User: The target is a HepT family RNase toxin from a type VII toxin-antitoxin system of Tessaracoccus.

Target sequence: MVPKQFSDVVVLERLRLIERQLRTLADIEANPDRGVIEQLAVERILTQLVDLAVGINLHIVGSLGNVAPTDAAESFREAAAQGLIPRAVAEALIPSVGMRNVLIHEYVRVDEQRVNKAVPLALEQFERYVQSVARWLAAHAG

Starting minibinder sequence: MSLVELLEELYDEAEESEDQTEEIRDFILDKMREFGASEERVKKVEYALLGSLALERFLKNFREQIDEVKEEEQ

Predicted starting complex, target first:
Amino acid sequence: MVPKQFSDVVVLERLRLIERQLRTLADIEANPDRGVIEQLAVERILTQLVDLAVGINLHIVGSLGNVAPTDAAESFREAAAQGLIPRAVAEALIPSVGMRNVLIHEYVRVDEQRVNKAVPLALEQFERYVQSVARWLAAHAG
Amino acid sequence: MSLVELLEELYDEAEESEDQTEEIRDFILDKMREFGASEERVKKVEYALLGSLALERFLKNFREQIDEVKEEEQ
């Protein structure tokens, strides 16, 4: 039995935010003539996706016991260990933590080609993330 | 009309819809509430239909929920 130390409402609201950001990202990817505004939006969305997911990981993993992930990458590993998401999803999303850090802290080193290659992977893996967390909530709702 | 019958009808409507999947999901949930489905059932369907941007995957997840409801009503 999972202790009710987390808020189903807060997690669901964050899942819906991830979903909305994925929709926007997919719309931008479908338009091949990406301008500066769209490129900045892609970069912003990628950082927001990571931050939202890490927030969910920390919220749920923290509620399950005394295990406190030490950083964002570890939050994905622990989420997988606790069964919140498949290990494959966690492994696929951990590199996005590094990209998020570059986008926020090392802007002059941003490689747009690397960012653009990350978009299809983010669309696939964050979709799987949302679905996995939602399934976990359905099994532990109540 | 049973809940399964309602969900099958909503599945057919979703197949033909031009709306985004999150809009289709909200419509389904509203119809389930109007029908009087339990809050627990509505939440399970809501969670099952989160995250699917493409209609094809959305419908697969919805079908799985309909099958689950069928099994419960045996």
């Amino acid at each position: 039995m999972v202790p009710k130390q987390f808020s189903d409402v807060v997690v669901l609201e964050r899942l819906r935010l991830i979903e909305r950001q994925l929709r926007t990202l997919a719309d931008i990817e479908a338009n091949p003539d990406r301008g500066v505004i769209e490129q900045l939006a892609v970069e912003r969305i990628l950082t927001q996706l990571v931050d939202l997911a890490v927030g969910i990981n920390l919220h749920i993993v923290g509620s399950l016991g005394n295990v406190a992930p030490t950083d964002a990458a570890e939050s994905f590993r622990e989420a997988a260990a606790q069964g919140l998401i498949p290990r494959a999803v966690a492994e696929a999303l951990i590199p996005s933590v590094g990209m998020r850090n570059v986008l926020i802290h090392e802007y002059v080193r941003v490689d747009e080609q690397r960012v653009n290659k990350a978009v299809p992977l983010a669309l696939e893996q964050f979709e799987r993330y949302v679905q996995s967390v939602a399934r976990w909530l359905a099994a532990h709702a109540g | 009309m049973s809940l399964v019958e309602l969900l099958e009808e909503l599945y057919d409507e979703a197949e033909e819809s031009e709306d985004q999947t999150e809009e289709i999901r909200d419509f389904i949930l509203d119809k389930m509430r109007e029908f009087g489905a339990s809050e627990e059932r509505v939440k399970k369907v809501e969670y099952a239909l989160l995250g699917s941007l493409a209609l094809e995957r959305f419908l697969k997840n919805f079908r799985e929920q309909i099958d689950e409801v069928k099994e419960e009503e045996q």

Reply: All structures and binding effects here are computed predictions, not experimental measurements.

User: Is changing the binder's glutamate 46 to isoleucine bad news for binding?

Reply: Yes, predicted binding suffers badly. Glu46, in the binder's third helix, forms a salt bridge with the target's Arg16, which isoleucine cannot do. The variant has no reliable placement on the target, so its contacts are unknown. The starting design remains the baseline.

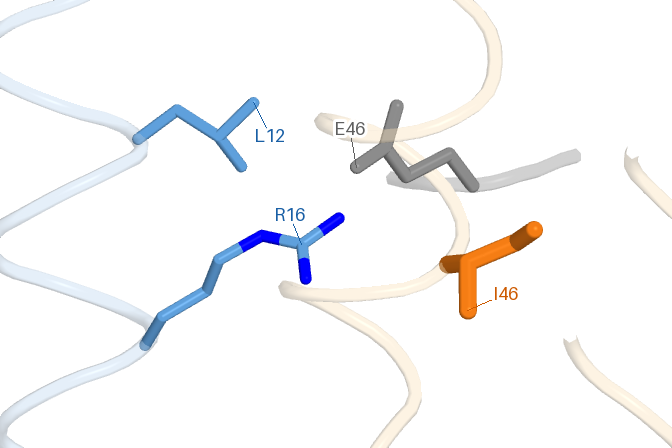
Glutamate 46 to isoleucine, laid onto the earlier pose near the target's Leu12 and Arg16, with the old side chain gray, the new one orange and target residues blue. The close-ups each come from a single predicted structure, whose polar contacts are dashed; some don't hold up in repeat predictions, and the text doesn't count them.

User: Does leucine 50 to isoleucine favour or disfavour binding?

Reply: It favours predicted binding and becomes the baseline. In the loop after the third helix, Leu50 rests against the target's Leu12 and Ala134, whereas Ile50 meets Leu15, Arg16 and Val130. The binder also gains a salt bridge from Lys43 to the target's Asp8, and its Glu46 settles against Leu12. Branching nearer the backbone may suit this largely nonpolar patch.

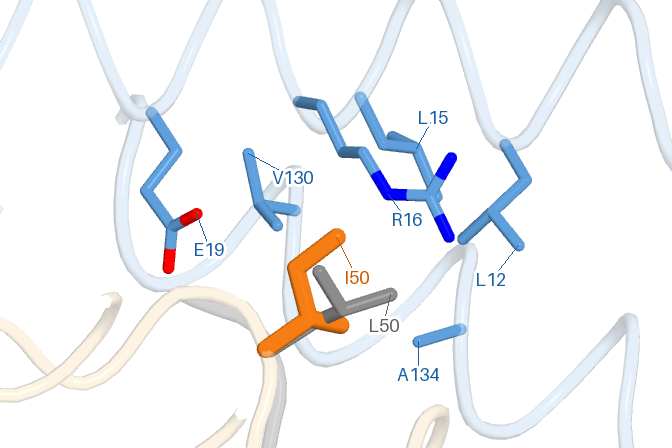
Leucine 50 to isoleucine, with the target's Leu12, Leu15, Arg16, Val130 and Ala134.

User: Any binding benefit from serine 52 to histidine?

Reply: Yes, a predicted benefit, and it is carried forward. Ser52, in the same loop, hydrogen-bonds to the target's Gln131. Histidine keeps that bond and lays its ring against the glutamine, and the added contact probably explains the gain.

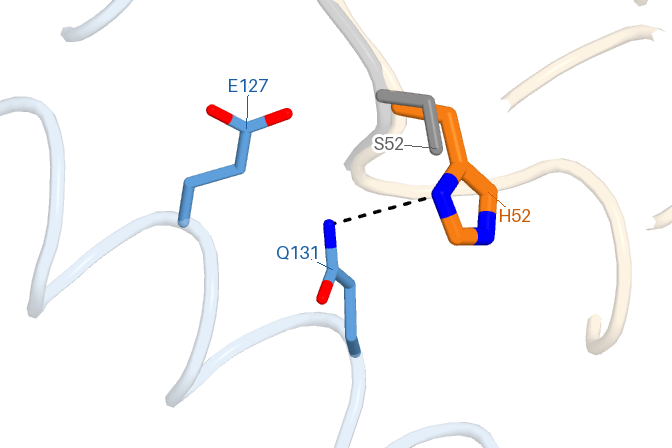
Serine 52 to histidine, with the target's Glu127 and Gln131.

User: Does returning isoleucine 50 to leucine sacrifice binding strength?

Reply: No, predicted strength is roughly preserved. The side chain leaves the target's Leu15, Arg16 and Val130 and returns to Leu12 and Ala134. With His52 present, either residue seems to serve, which tempers the earlier case for isoleucine. The baseline keeps Ile50.

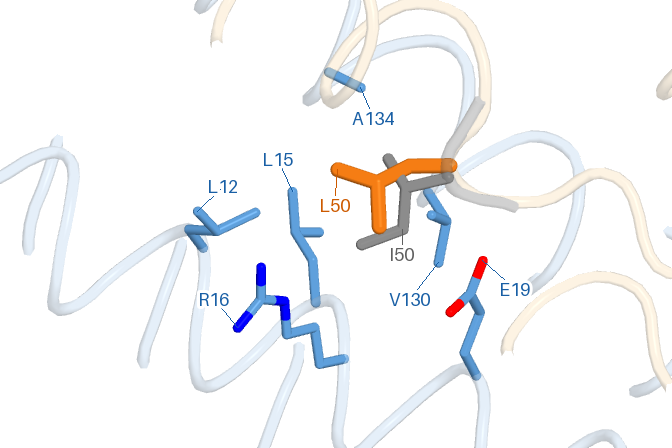
Isoleucine 50 to leucine, with the target's Leu12, Leu15, Arg16, Val130 and Ala134.

User: If glutamate 46 went to alanine, would the binder lose grip?

Reply: Yes, its modelled grip loosens greatly, so Glu46 stays. Glutamate both leans on the target's Leu12 and pairs with Arg16, while alanine makes no lasting contact. Since the larger isoleucine also fares badly, the missing negative charge is the likely common cause.

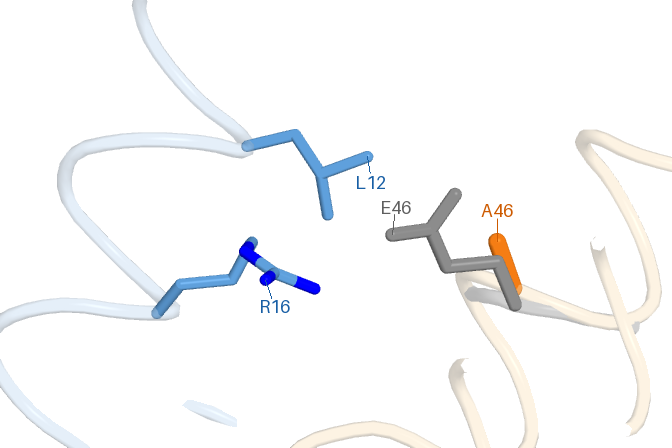
Glutamate 46 to alanine, with the target's Leu12 and Arg16.

User: Is tyrosine 47 to aspartate an upgrade or a downgrade?

Reply: A large predicted downgrade, and it is dropped. From the third helix, Tyr47 covers the target's Leu12, Leu137 and Ala138 and hydrogen-bonds to Asp8. Aspartate reaches only Ala138, and the binder's Glu46 loses touch with Leu12. A short, charged side chain is probably a poor cover for this hydrophobic surface.

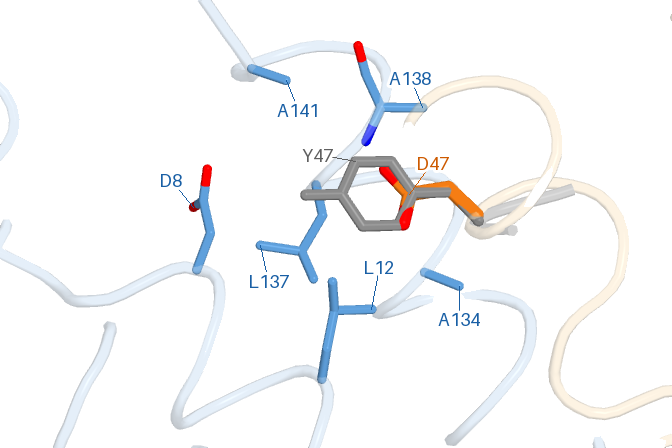
Tyrosine 47 to aspartate, with the target's Asp8, Leu12, Leu137 and Ala138.

User: Is glutamate 22 to asparagine, together with glutamate 46 to methionine, bad news for binding?

Reply: Yes, predicted binding suffers, and neither is kept. In the second helix, Asn22 escapes the like charge of the target's Glu19 but trades a salt bridge with Arg23 for a hydrogen bond. Met46 still touches the target's Leu12 but cannot pair with Arg16, and the binder's Ile50 slips off Arg16 and Val130. The lost charge pairs plausibly matter, though this step cannot apportion the blame.

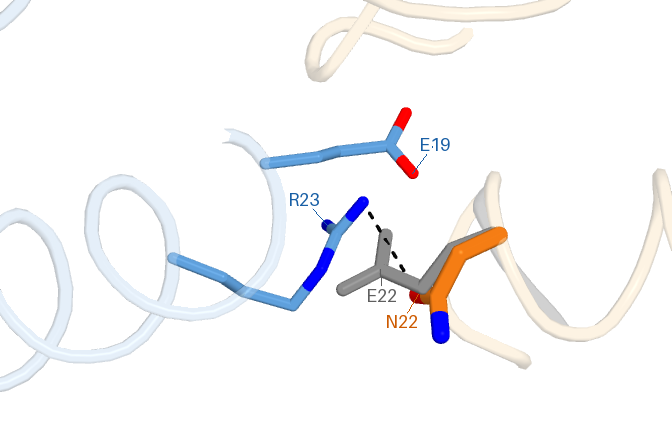
Glutamate 22 to asparagine, with the target's Glu19 and Arg23.

User: Comment on whether glutamine 20 to tyrosine, with tyrosine 47 to leucine, favours or disfavours binding.

Reply: The pair favours predicted binding, and both join the baseline. In the loop before the second helix, Tyr20 lies against the target's Arg23 as glutamine does, and adds a hydrogen bond to Asp27. Leu47 gives up the target's Asp8 and Leu12, keeps Leu137 and Ala138, and picks up Ala134, a wholly nonpolar setting. The binder's Arg25 also no longer crowds the similarly charged target Arg16. Either substitution, or both, could supply the gain.

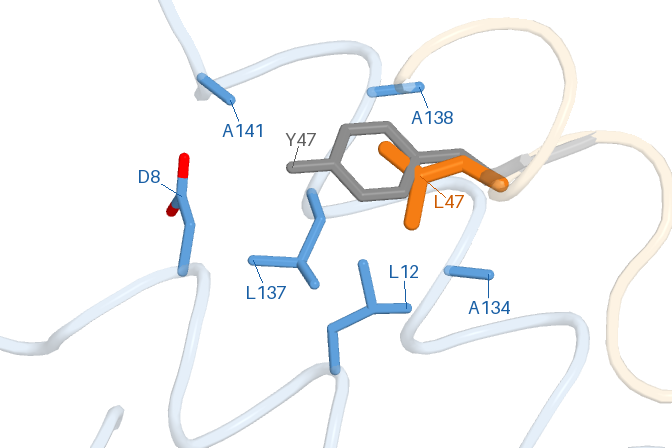
Tyrosine 47 to leucine, with the target's Asp8, Leu12, Ala134, Leu137 and Ala138.

User: Any binding benefit from tyrosine 20 to histidine plus leucine 53 to isoleucine?

Reply: None. The pair is a predicted liability and is set aside. His20 stays against the target's Arg23 but lacks the bond to Asp27. In the baseline, the loop residue Leu53 nestles among the target's Leu22, Arg23 and Glu127, with backbone hydrogen bonds to Arg23 and Glu127. Isoleucine retains only the Glu127 contacts. Both positions lose something, so neither can be singled out.

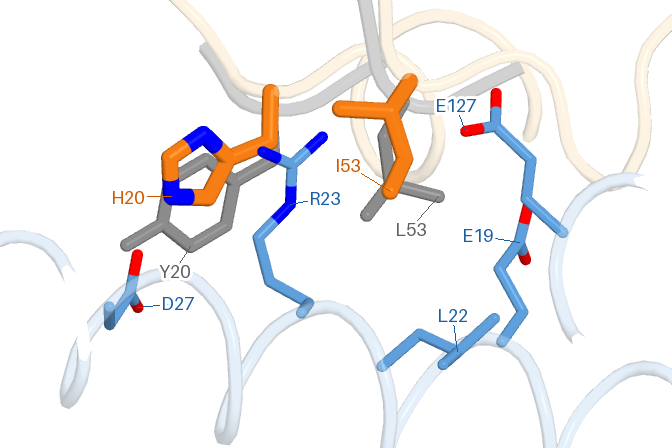
Leucine 53 to isoleucine and tyrosine 20 to histidine, with the target's Leu22, Arg23, Asp27 and Glu127.

User: Does isoleucine 50 to histidine sacrifice binding strength?

Reply: Yes, a great deal of predicted strength is sacrificed, so Ile50 stays. Histidine abandons the target's Leu15, Arg16 and Val130 to touch and hydrogen-bond with Glu19. That polar contact apparently cannot replace the hydrophobic packing that isoleucine and leucine each provide.

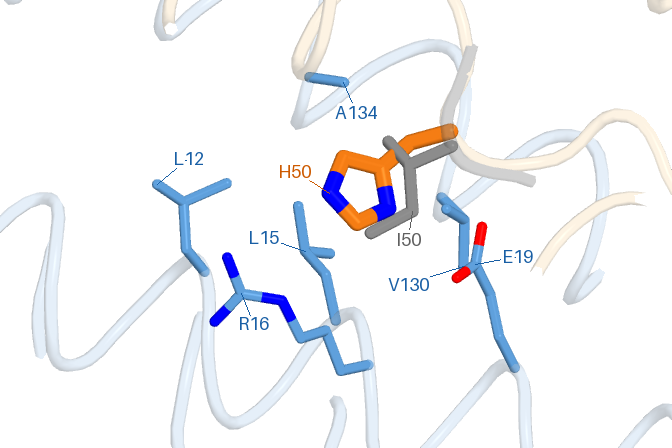
Isoleucine 50 to histidine, with the target's Leu15, Arg16, Glu19 and Val130.

User: If leucine 47 went to serine, would the binder lose grip?

Reply: Yes, its grip is expected to loosen, and Leu47 is retained. Serine touches the target's Ala134 but falls short of Leu137 and Ala138, and the binder's Glu46 again comes away from Leu12. As with aspartate, a small polar residue seems to leave this patch underfilled.

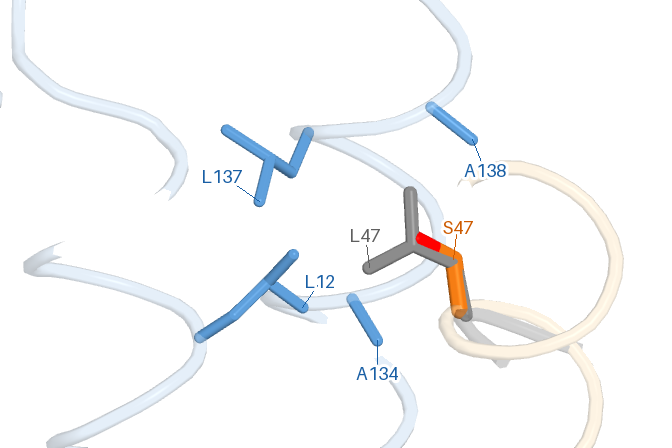
Leucine 47 to serine, with the target's Leu12, Ala134, Leu137 and Ala138.

User: Is alanine 54 to glutamine an upgrade or a downgrade?

Reply: Neither, a sideways move in the predictions. The loop residue Ala54 only grazes the target's Glu127, and glutamine finds no consistent partner. The baseline is unchanged.

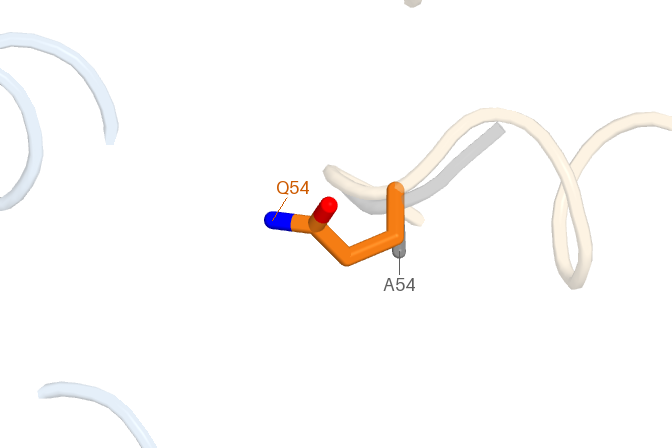
Alanine 54 to glutamine, with no target residue close enough to draw.

User: Is alanine 54 to serine bad news for binding?

Reply: No, the predicted news is neutral, and Ala54 stays. Serine's hydroxyl forms no persistent target contact, and losing alanine's faint touch on Glu127 appears to cost nothing.

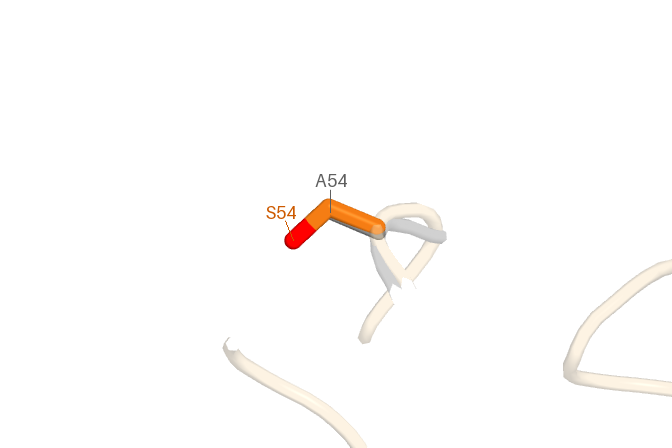
Alanine 54 to serine, with no target residue close enough to draw.

User: Does leucine 53 to glutamate favour or disfavour binding?

Reply: It disfavours predicted binding and is not kept. Glutamate gains a salt bridge with the target's Arg23 and keeps the backbone bond to Glu127. However, leucine's packing against Leu22, Arg23 and Glu127 disappears, as do the hydrogen bonds to Arg23 from this position's backbone and from the binder's Thr21. A snug nonpolar fit seems worth more here than another charge pair.

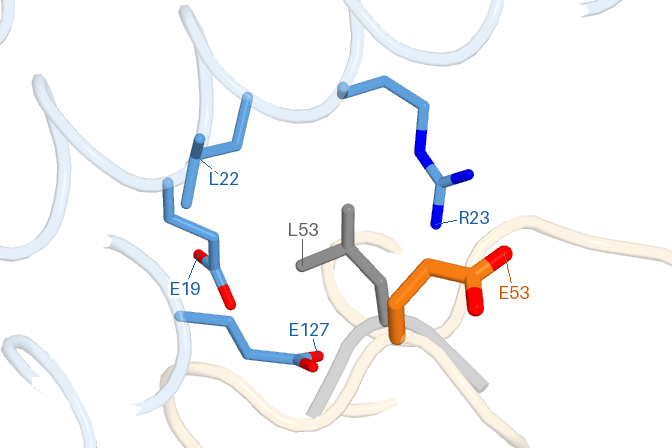
Leucine 53 to glutamate, with the target's Leu22, Arg23 and Glu127.

User: Any binding benefit from arginine 25 to methionine with leucine 47 to tyrosine?

Reply: None. The pair is a severe predicted liability, so the baseline stands. Arg25, in the second helix, forms a salt bridge with the target's Glu19, whereas methionine merely brushes Arg16. The binder's Glu22 shifts toward the target's Arg16 and Arg20, and Thr21 loses its bond to Arg23. Tyr47 bonds to the target's Asp8 and meets Leu12, Leu137, Ala138 and Ala141. Earlier baselines accommodate that tyrosine, so suspicion falls on Met25, though this step does not isolate it.

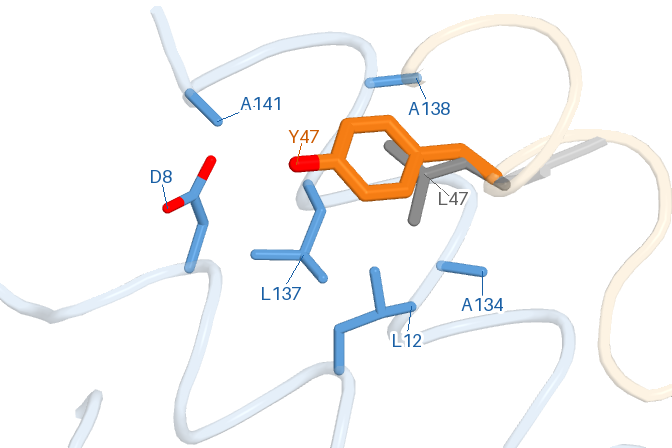
Leucine 47 to tyrosine, with the target's Asp8, Leu12, Leu137, Ala138 and Ala141.

User: Does alanine 54 to histidine sacrifice binding strength?

Reply: No, computed strength is about the same, and Ala54 remains. Like alanine, histidine only skims the target's Glu127. The position probably lies too near the rim of the interface for its side chain to matter much.

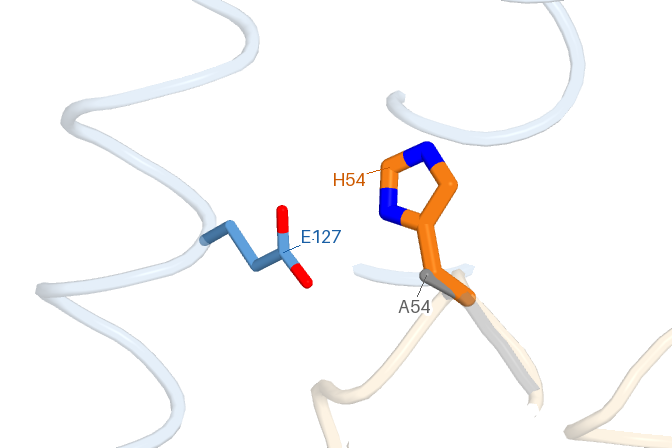
Alanine 54 to histidine, with the target's Glu127.

User: If arginine 25 went to histidine, would the binder lose grip?

Reply: Yes, its predicted grip loosens sharply, so Arg25 stays. Histidine, shorter and mostly uncharged, rests on the target's Arg16 instead of pairing with Glu19. The binder's Glu22 swaps its salt bridge from the target's Arg23 to Arg20, and the binder's Tyr20 gains packing against Asp27. This lone substitution suggests that the bridge to Glu19 helps hold the second helix in position.

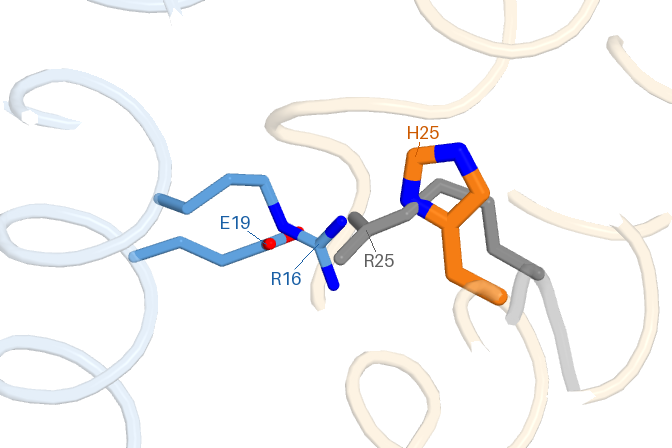
Arginine 25 to histidine, with the target's Arg16 and Glu19.

User: Is glycine 51 to tryptophan an upgrade or a downgrade?

Reply: A steep predicted downgrade, and it is discarded. The backbone of Gly51, in the loop, hydrogen-bonds to the target's Glu19 and Gln131. Tryptophan keeps those bonds and presses against Glu19, Leu22, Arg23 and Glu127, but apparently displaces its neighbours. The binder's Leu53 loses the target's Leu22, and both Leu53 and Thr21 lose hydrogen bonds to Arg23. The binder's Asp26 gains a salt bridge with the target's Arg16, but Arg25 also moves close to that positive charge. More contact at one position can come at the cost of the surrounding fit.

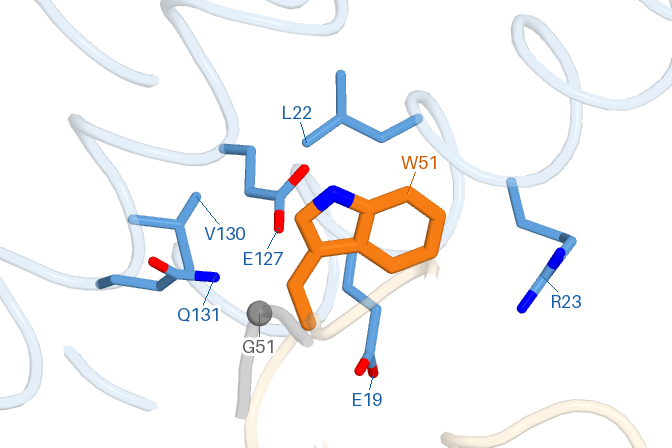
Glycine 51 to tryptophan, with the target's Glu19, Leu22, Arg23, Glu127 and Gln131.

User: Is arginine 25 to tyrosine bad news for binding?

Reply: Yes, predicted binding suffers heavily, and Arg25 is kept. No dependable bound arrangement emerges, so there are no new contacts to interpret. Like methionine and histidine, tyrosine lacks arginine's firm positive charge for the target's Glu19, which is the likely shared problem.

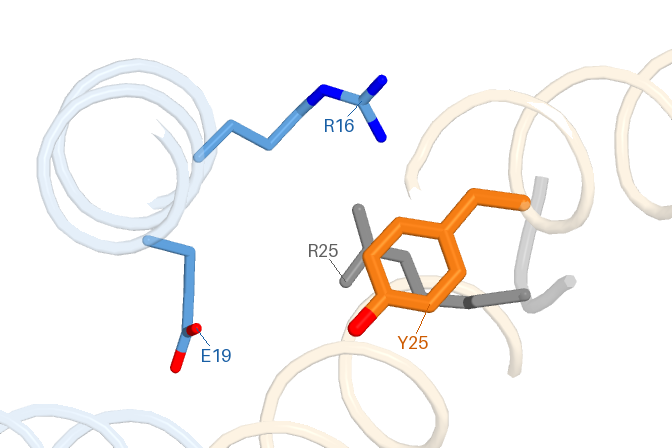
Arginine 25 to tyrosine, with the target's Arg16 and Glu19.

User: Which design is best overall?

Reply: The baseline carrying glutamine 20 to tyrosine, tyrosine 47 to leucine, leucine 50 to isoleucine and serine 52 to histidine. It is predicted to bind far better than the start, with a confidently modelled interface.

Final sequence: MSLVELLEELYDEAEESEDYTEEIRDFILDKMREFGASEERVKKVELALIGHLALERFLKNFREQIDEVKEEEQ

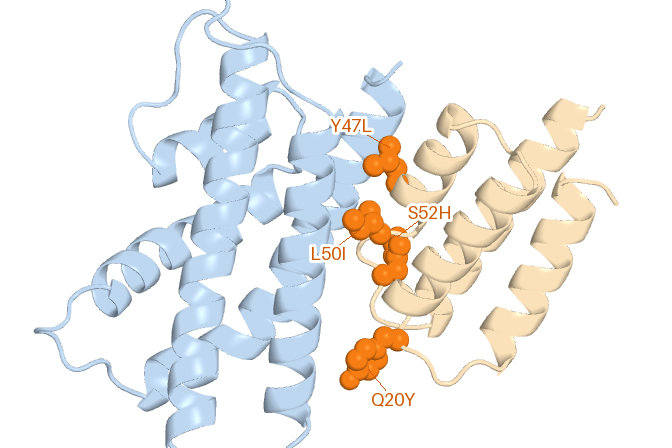
The whole final complex, with the target pale blue, the binder pale orange and the side chains that differ from the start as orange spheres.

User: What does this target want from a binder?

Reply: The predictions favour hydrophobic packing supported by well-placed charges. The binder's Arg25 pairs with the target's Glu19, and its Glu46 with Arg16; every variant replacing either fares worse. The binder's Glu22 and Lys43 add bridges to Arg23 and Asp8, though neither is tested alone.

Position 47 favours a sizeable hydrophobic residue such as leucine over the target's Ala134, Leu137 and Ala138. Position 50 takes isoleucine or leucine, and position 53 favours leucine against the target's Leu22, Arg23 and Glu127. Glycine at 51 appears to leave that leucine room, while histidine at 52 both bonds with and rests on the target's Gln131. Tyrosine at 20 reaches the target's Arg23 and Asp27, though its own contribution is not isolated. Position 54 tolerates every residue tried.

The predictions argue against removing the charges at 25 and 46, putting small polar residues at 47, trading nonpolar packing for polar contacts at 50 or 53, and forcing bulk into 51.